# Designing a minibinder against a Rhabditida peptidase M1 domain protein

The target was a Peptidase_M1 domain-containing protein from Rhabditida, possibly just one domain of it. Its site was a mostly helical surface, with aromatic and aliphatic side chains alongside a few polar and charged ones.

Target sequence: MGMKQGLDYDKLLIETDPIVRTIAIELELFHGGDQINIAIVKAPDMTKPMNRKRVDQMVHEFEHMIFGIGPKATQLWTREYQKYANITGAYLYNDHQSWVQGVYQWSQLFAFYKLWAQDFVWENENDPQNLRMKSFRFRIGLSALNNPSDLIIESRTLREIASKYSDMEIYTYEYSRMIADQV

Starting binder, 90 residues: MTEEEREFEKDLKDLTKMIAERLSEEEEKLRKSGGSKEARERFIEIIEFFLELLEKFERQYKDVPEAKEKIQKLMRMLDELKKEVEEARR

All structures here were modeled, so every binding effect is a prediction rather than a measurement. The binder met the target with its first two helices. Each variant carried swaps in the binder and was compared with the parent, the best design up to that point.

1. In our computational screen, K56G was predicted to weaken binding. On the binder's second helix, Lys56 had formed a salt bridge with target Glu80 and rested against target Phe112. Glycine could do neither and tends to destabilize helices, which may explain why no reliable complex emerged.

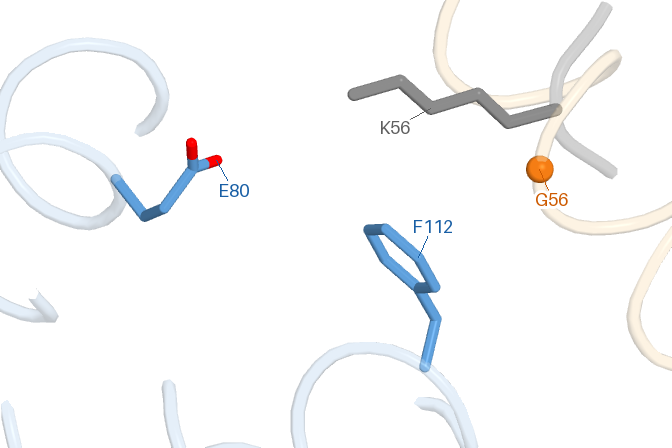
K56G beside target Glu80 and Phe112, with the old side chain gray, the new one orange and target residues blue. Dashes in these pictures mark polar contacts in a single prediction; some don't hold up in repeat predictions, and the text doesn't count them.

2. When Q60L was introduced, predicted binding improved. Gln60, on the second helix, had touched only target Ala111, whereas leucine also reached Phe112, probably suiting this nonpolar patch better than an amide. The binder shifted, bringing its Glu7 against target Ala111 and its Phe57 against target Phe110. This variant became the parent.

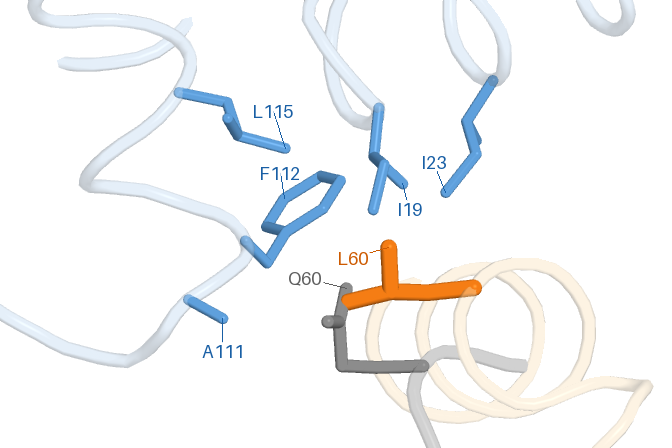
Q60L with target Ala111, Phe112 and Leu115.

3. Against the parent, D11M lost heavily on predicted affinity. Asp11, on the first helix, had lain against target Phe110 and hydrogen-bonded to the backbone of Ala111. With methionine, no convincing pose was found, suggesting that extra hydrophobic surface could not replace that polar anchor.

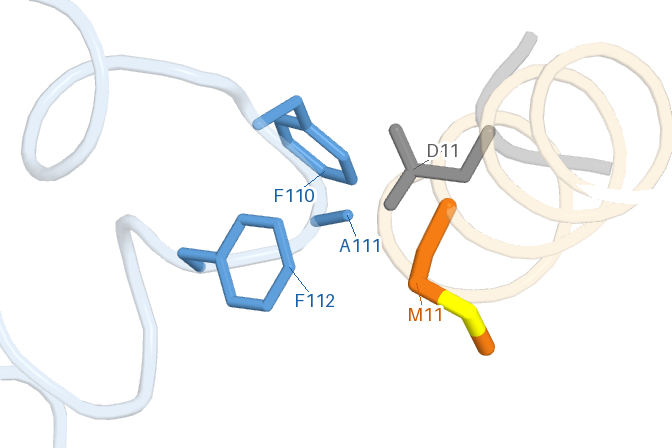
D11M with target Phe110, Ala111 and Phe112.

4. F49I was predicted to weaken binding sharply. Phe49, midway along the second helix, had spanned target Lys83, Tyr84 and Ile87. The shorter, branched isoleucine probably could not cover the same surface as a flat ring, and the binder's placement became uncertain.

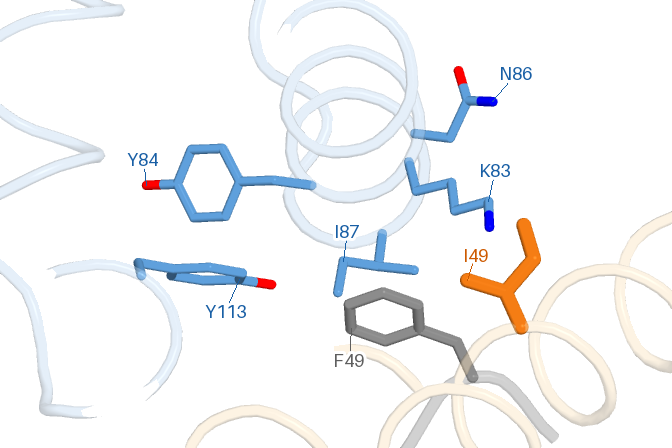
F49I with target Lys83, Tyr84 and Ile87.

5. When R42S and I46L were introduced together, predicted binding fell steeply. On the second helix, Arg42 had hydrogen-bonded to the backbone of target Asn86, and Ile46 had pressed against target Ile87. No dependable pose remained, and this variant alone could not apportion the loss.

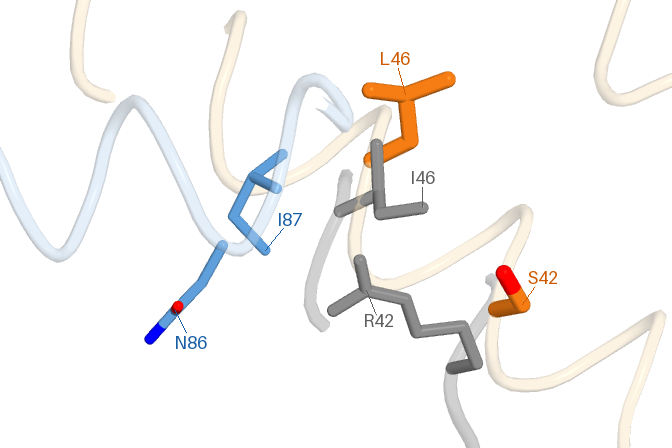
R42S and I46L with target Asn86 and Ile87.

6. On its own, I46L lost to the parent by a wide margin on predicted affinity. Leucine only grazed target Ile87, and binder Arg22 lost its hydrogen bond to that residue's backbone. Because leucine and isoleucine are isomers, the position of the branch seemed to matter more than hydrophobicity.

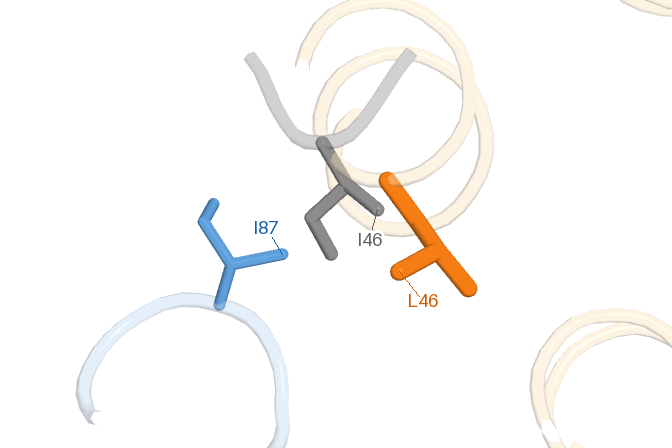
I46L with target Ile87.

7. The screen predicted much weaker binding for L53Y. Leu53, on the second helix, had nestled against target Phe112 and Tyr113. Tyrosine's bulky, rigid ring may have crowded these aromatics, and the complex could no longer be modeled with confidence.

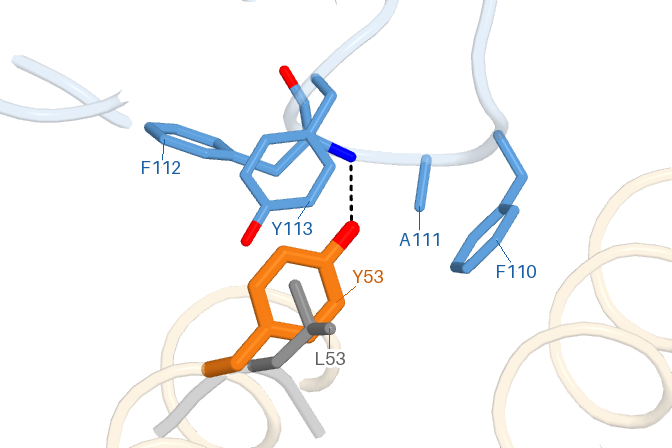
L53Y with target Phe112 and Tyr113.

8. With R42N in the parent, predicted binding was greatly weakened. Arginine had reached the backbone of target Asn86, but asparagine, probably too short, made no lasting contact. Farther away, binder Glu7 lost touch with target Ala111, and binder Phe57 with target Phe110 and Phe112.

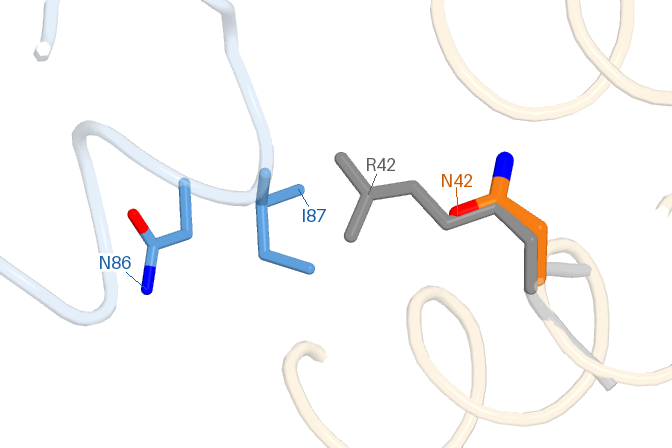
R42N with target Asn86 and Ile87.

9. L53K roughly tied with the parent on predicted affinity. Lysine kept leucine's contacts with target Phe112 and Tyr113, presumably through its flexible hydrocarbon stem, and added a salt bridge to Glu80. Among other rearrangements, binder Lys56 lost its own contacts with Glu80 and Phe112, so gains and losses may have canceled. The parent was retained.

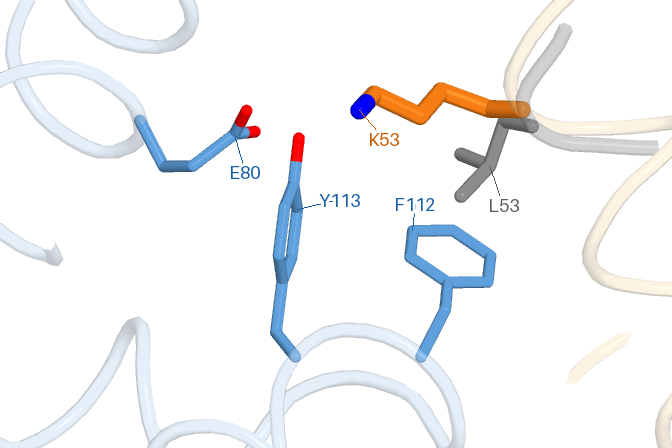
L53K with target Glu80, Phe112 and Tyr113.

10. M18A was predicted to weaken binding severely. From the first helix, Met18 had stretched across target Tyr84 and Phe110. Alanine's methyl group likely left a gap beside those rings, and no trustworthy pose was obtained.

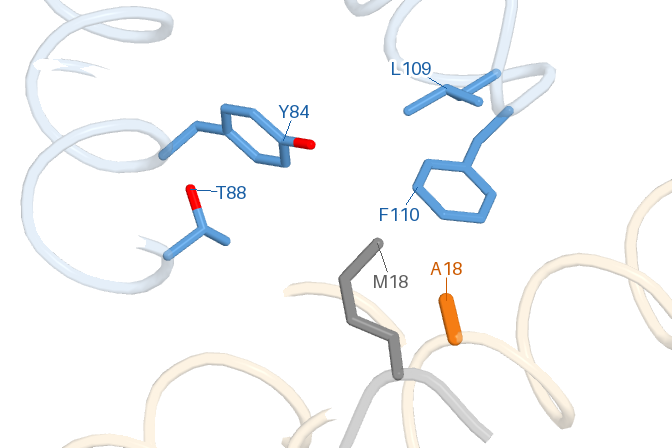
M18A with target Tyr84 and Phe110.

11. When E52L and L60I were introduced on the second helix, predicted binding weakened. Glu52 had only brushed target Lys83, and leucine there made no stable contact. Ile60 kept target Ala111 and Phe112 and added Leu115, while binder Glu7 traded Ala111 for a salt bridge with target Lys114. These contacts did not explain the decline, and neither swap was tested alone.

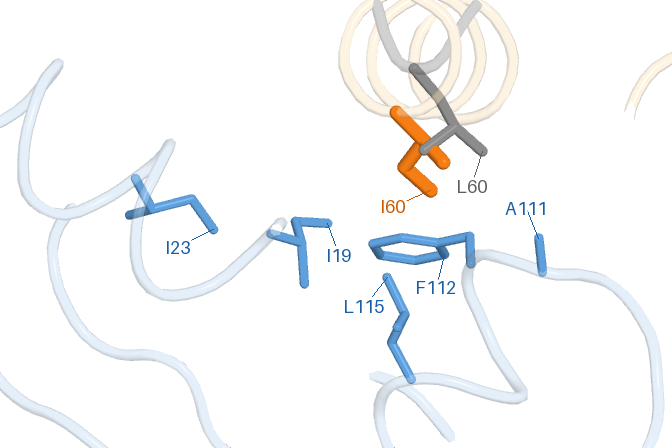
L60I with target Ala111, Phe112 and Leu115.

12. Against the parent, R22Y won on predicted affinity. Arg22, on the first helix, had touched target Thr88 and hydrogen-bonded to the backbone of Ile87. Tyrosine kept only the Thr88 contact, but binder Arg42 picked up a bond to the Ile87 backbone. The ring may have offered firmer packing while another arginine served the backbone. This variant became the parent.

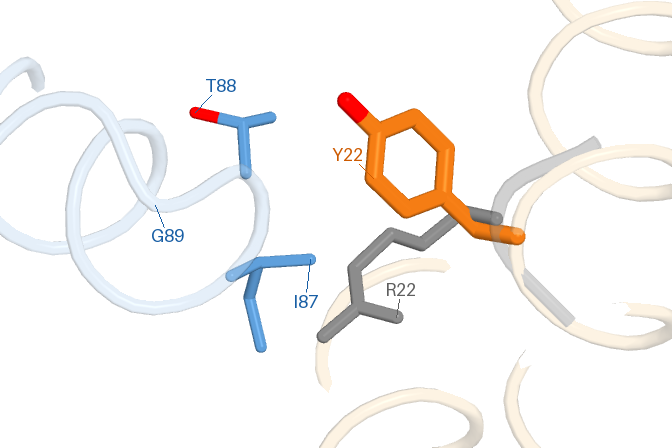
R22Y with target Ile87 and Thr88.

13. In the screen, F49L with E52D was predicted to bind far more weakly. In the current parent, Phe49 covered target Lys83, Tyr84 and Ile87, and Glu52 formed a salt bridge with Lys83. Both replacements were smaller, and no credible pose survived. Losing the ring was a plausible cause, given F49I, but aspartate's shorter reach could also have contributed.

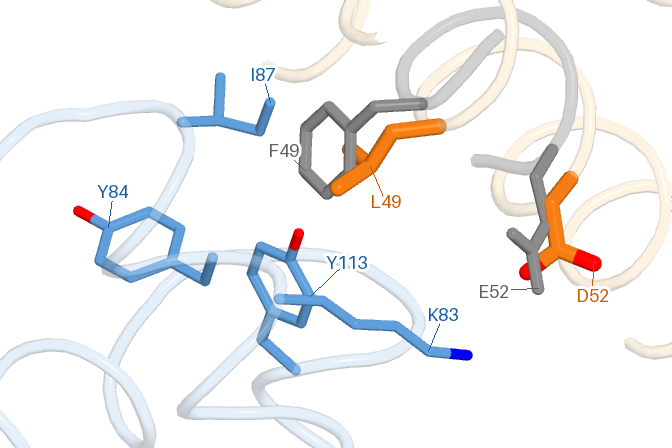
F49L and E52D with target Lys83, Tyr84 and Ile87.

14. When E45N and F49Y were introduced on the second helix, predicted binding dropped markedly. Glu45 had hydrogen-bonded to target Asn86, whereas asparagine merely skimmed Ile87. Tyr49 kept phenylalanine's partners, but the binder shifted and its Phe57 left target Phe110. Either the lost bond or the added hydroxyl might have been responsible.

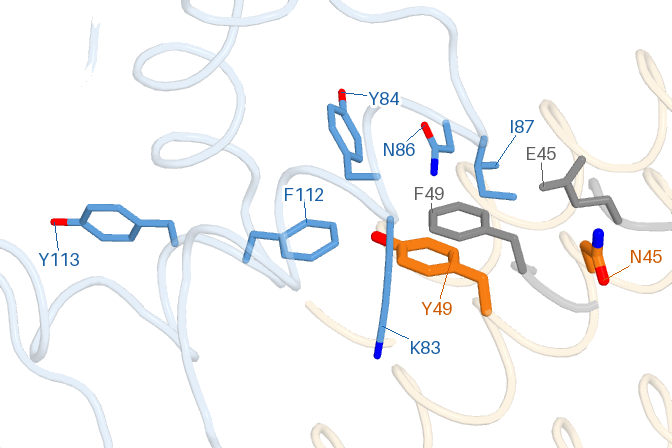
E45N and F49Y with target Lys83, Tyr84, Asn86 and Ile87.

15. The variant combining I44V and F57E, both on the second helix, beat the parent on predicted affinity. Position 44 had no consistent target contact before or after. Phe57 had leaned on target Phe110 and Phe112, whereas glutamate hydrogen-bonded to the backbone of Ala111 and Phe112, plausibly accepting bonds from exposed amides. Binder Leu53 gained target Phe110, and binder Tyr61 replaced Glu7 against target Ala111. Neither swap was isolated, and both passed into the new parent.

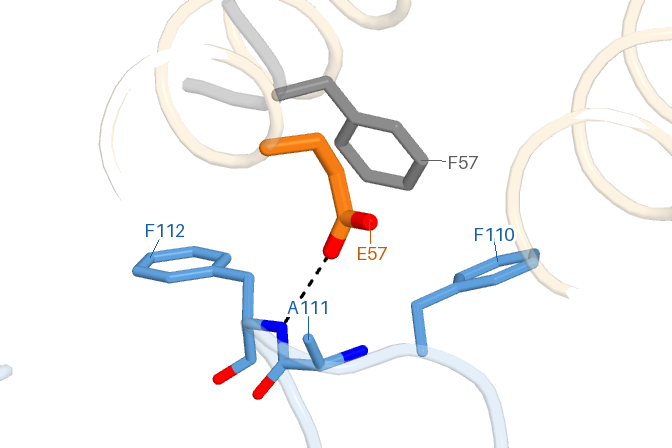
F57E with target Phe110, Ala111 and Phe112.

16. L15I was predicted to leave binding essentially unchanged. At this first-helix position, either isomer touched target Phe110, suggesting some tolerance of shape, although binder Met18 lost its contact with target Tyr84. The parent was kept.

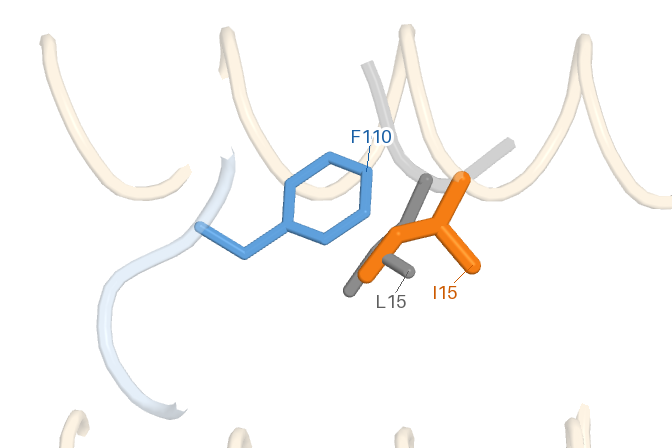
L15I with target Phe110.

The best design was variant 15, carrying R22Y, I44V, F57E and Q60L. It had a confidently modeled interface and was predicted to bind far better than the starting binder.

Final binder: MTEEEREFEKDLKDLTKMIAEYLSEEEEKLRKSGGSKEARERFVEIIEFFLELLEKEERLYKDVPEAKEKIQKLMRMLDELKKEVEEARR

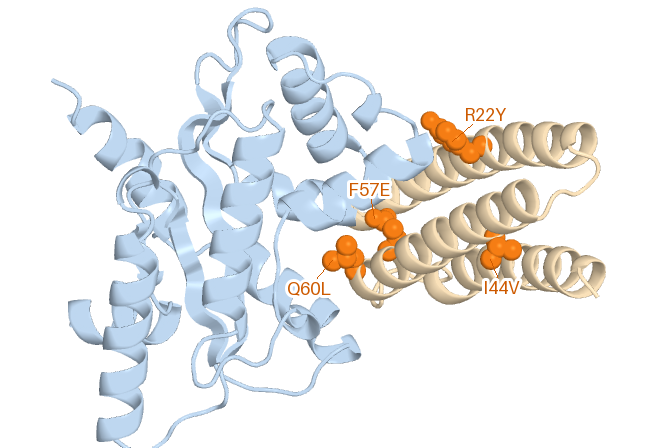
The final complex, with the target pale blue, the binder pale orange and side chains that differ from the start as orange spheres.

The predictions favored well-fitted nonpolar side chains at the center of the interface: binder Met18 across target Tyr84 and Phe110, Ile46 against Ile87, and Phe49 over Lys83, Tyr84 and Ile87. Beside target Phe112 and Tyr113, binder position 53 accepted leucine or lysine. Toward the edges, leucine was preferred to glutamine at 60, near target Ala111 and Phe112, and tyrosine to arginine at 22, near target Thr88.

They also favored polar groups that reached the target's backbone: binder Asp11 to Ala111, Arg42 to Asn86 and Ile87, and probably Glu57 to Ala111 and Phe112. Binder Lys56 was worth keeping, as perhaps were Glu45 and Glu52, which faced target Asn86 and Lys83. The predictions argued against shortening binder residues 18, 42 or 56, making 11 hydrophobic, putting tyrosine at 53, or assuming that a similar hydrophobic residue would serve at 46 or 49.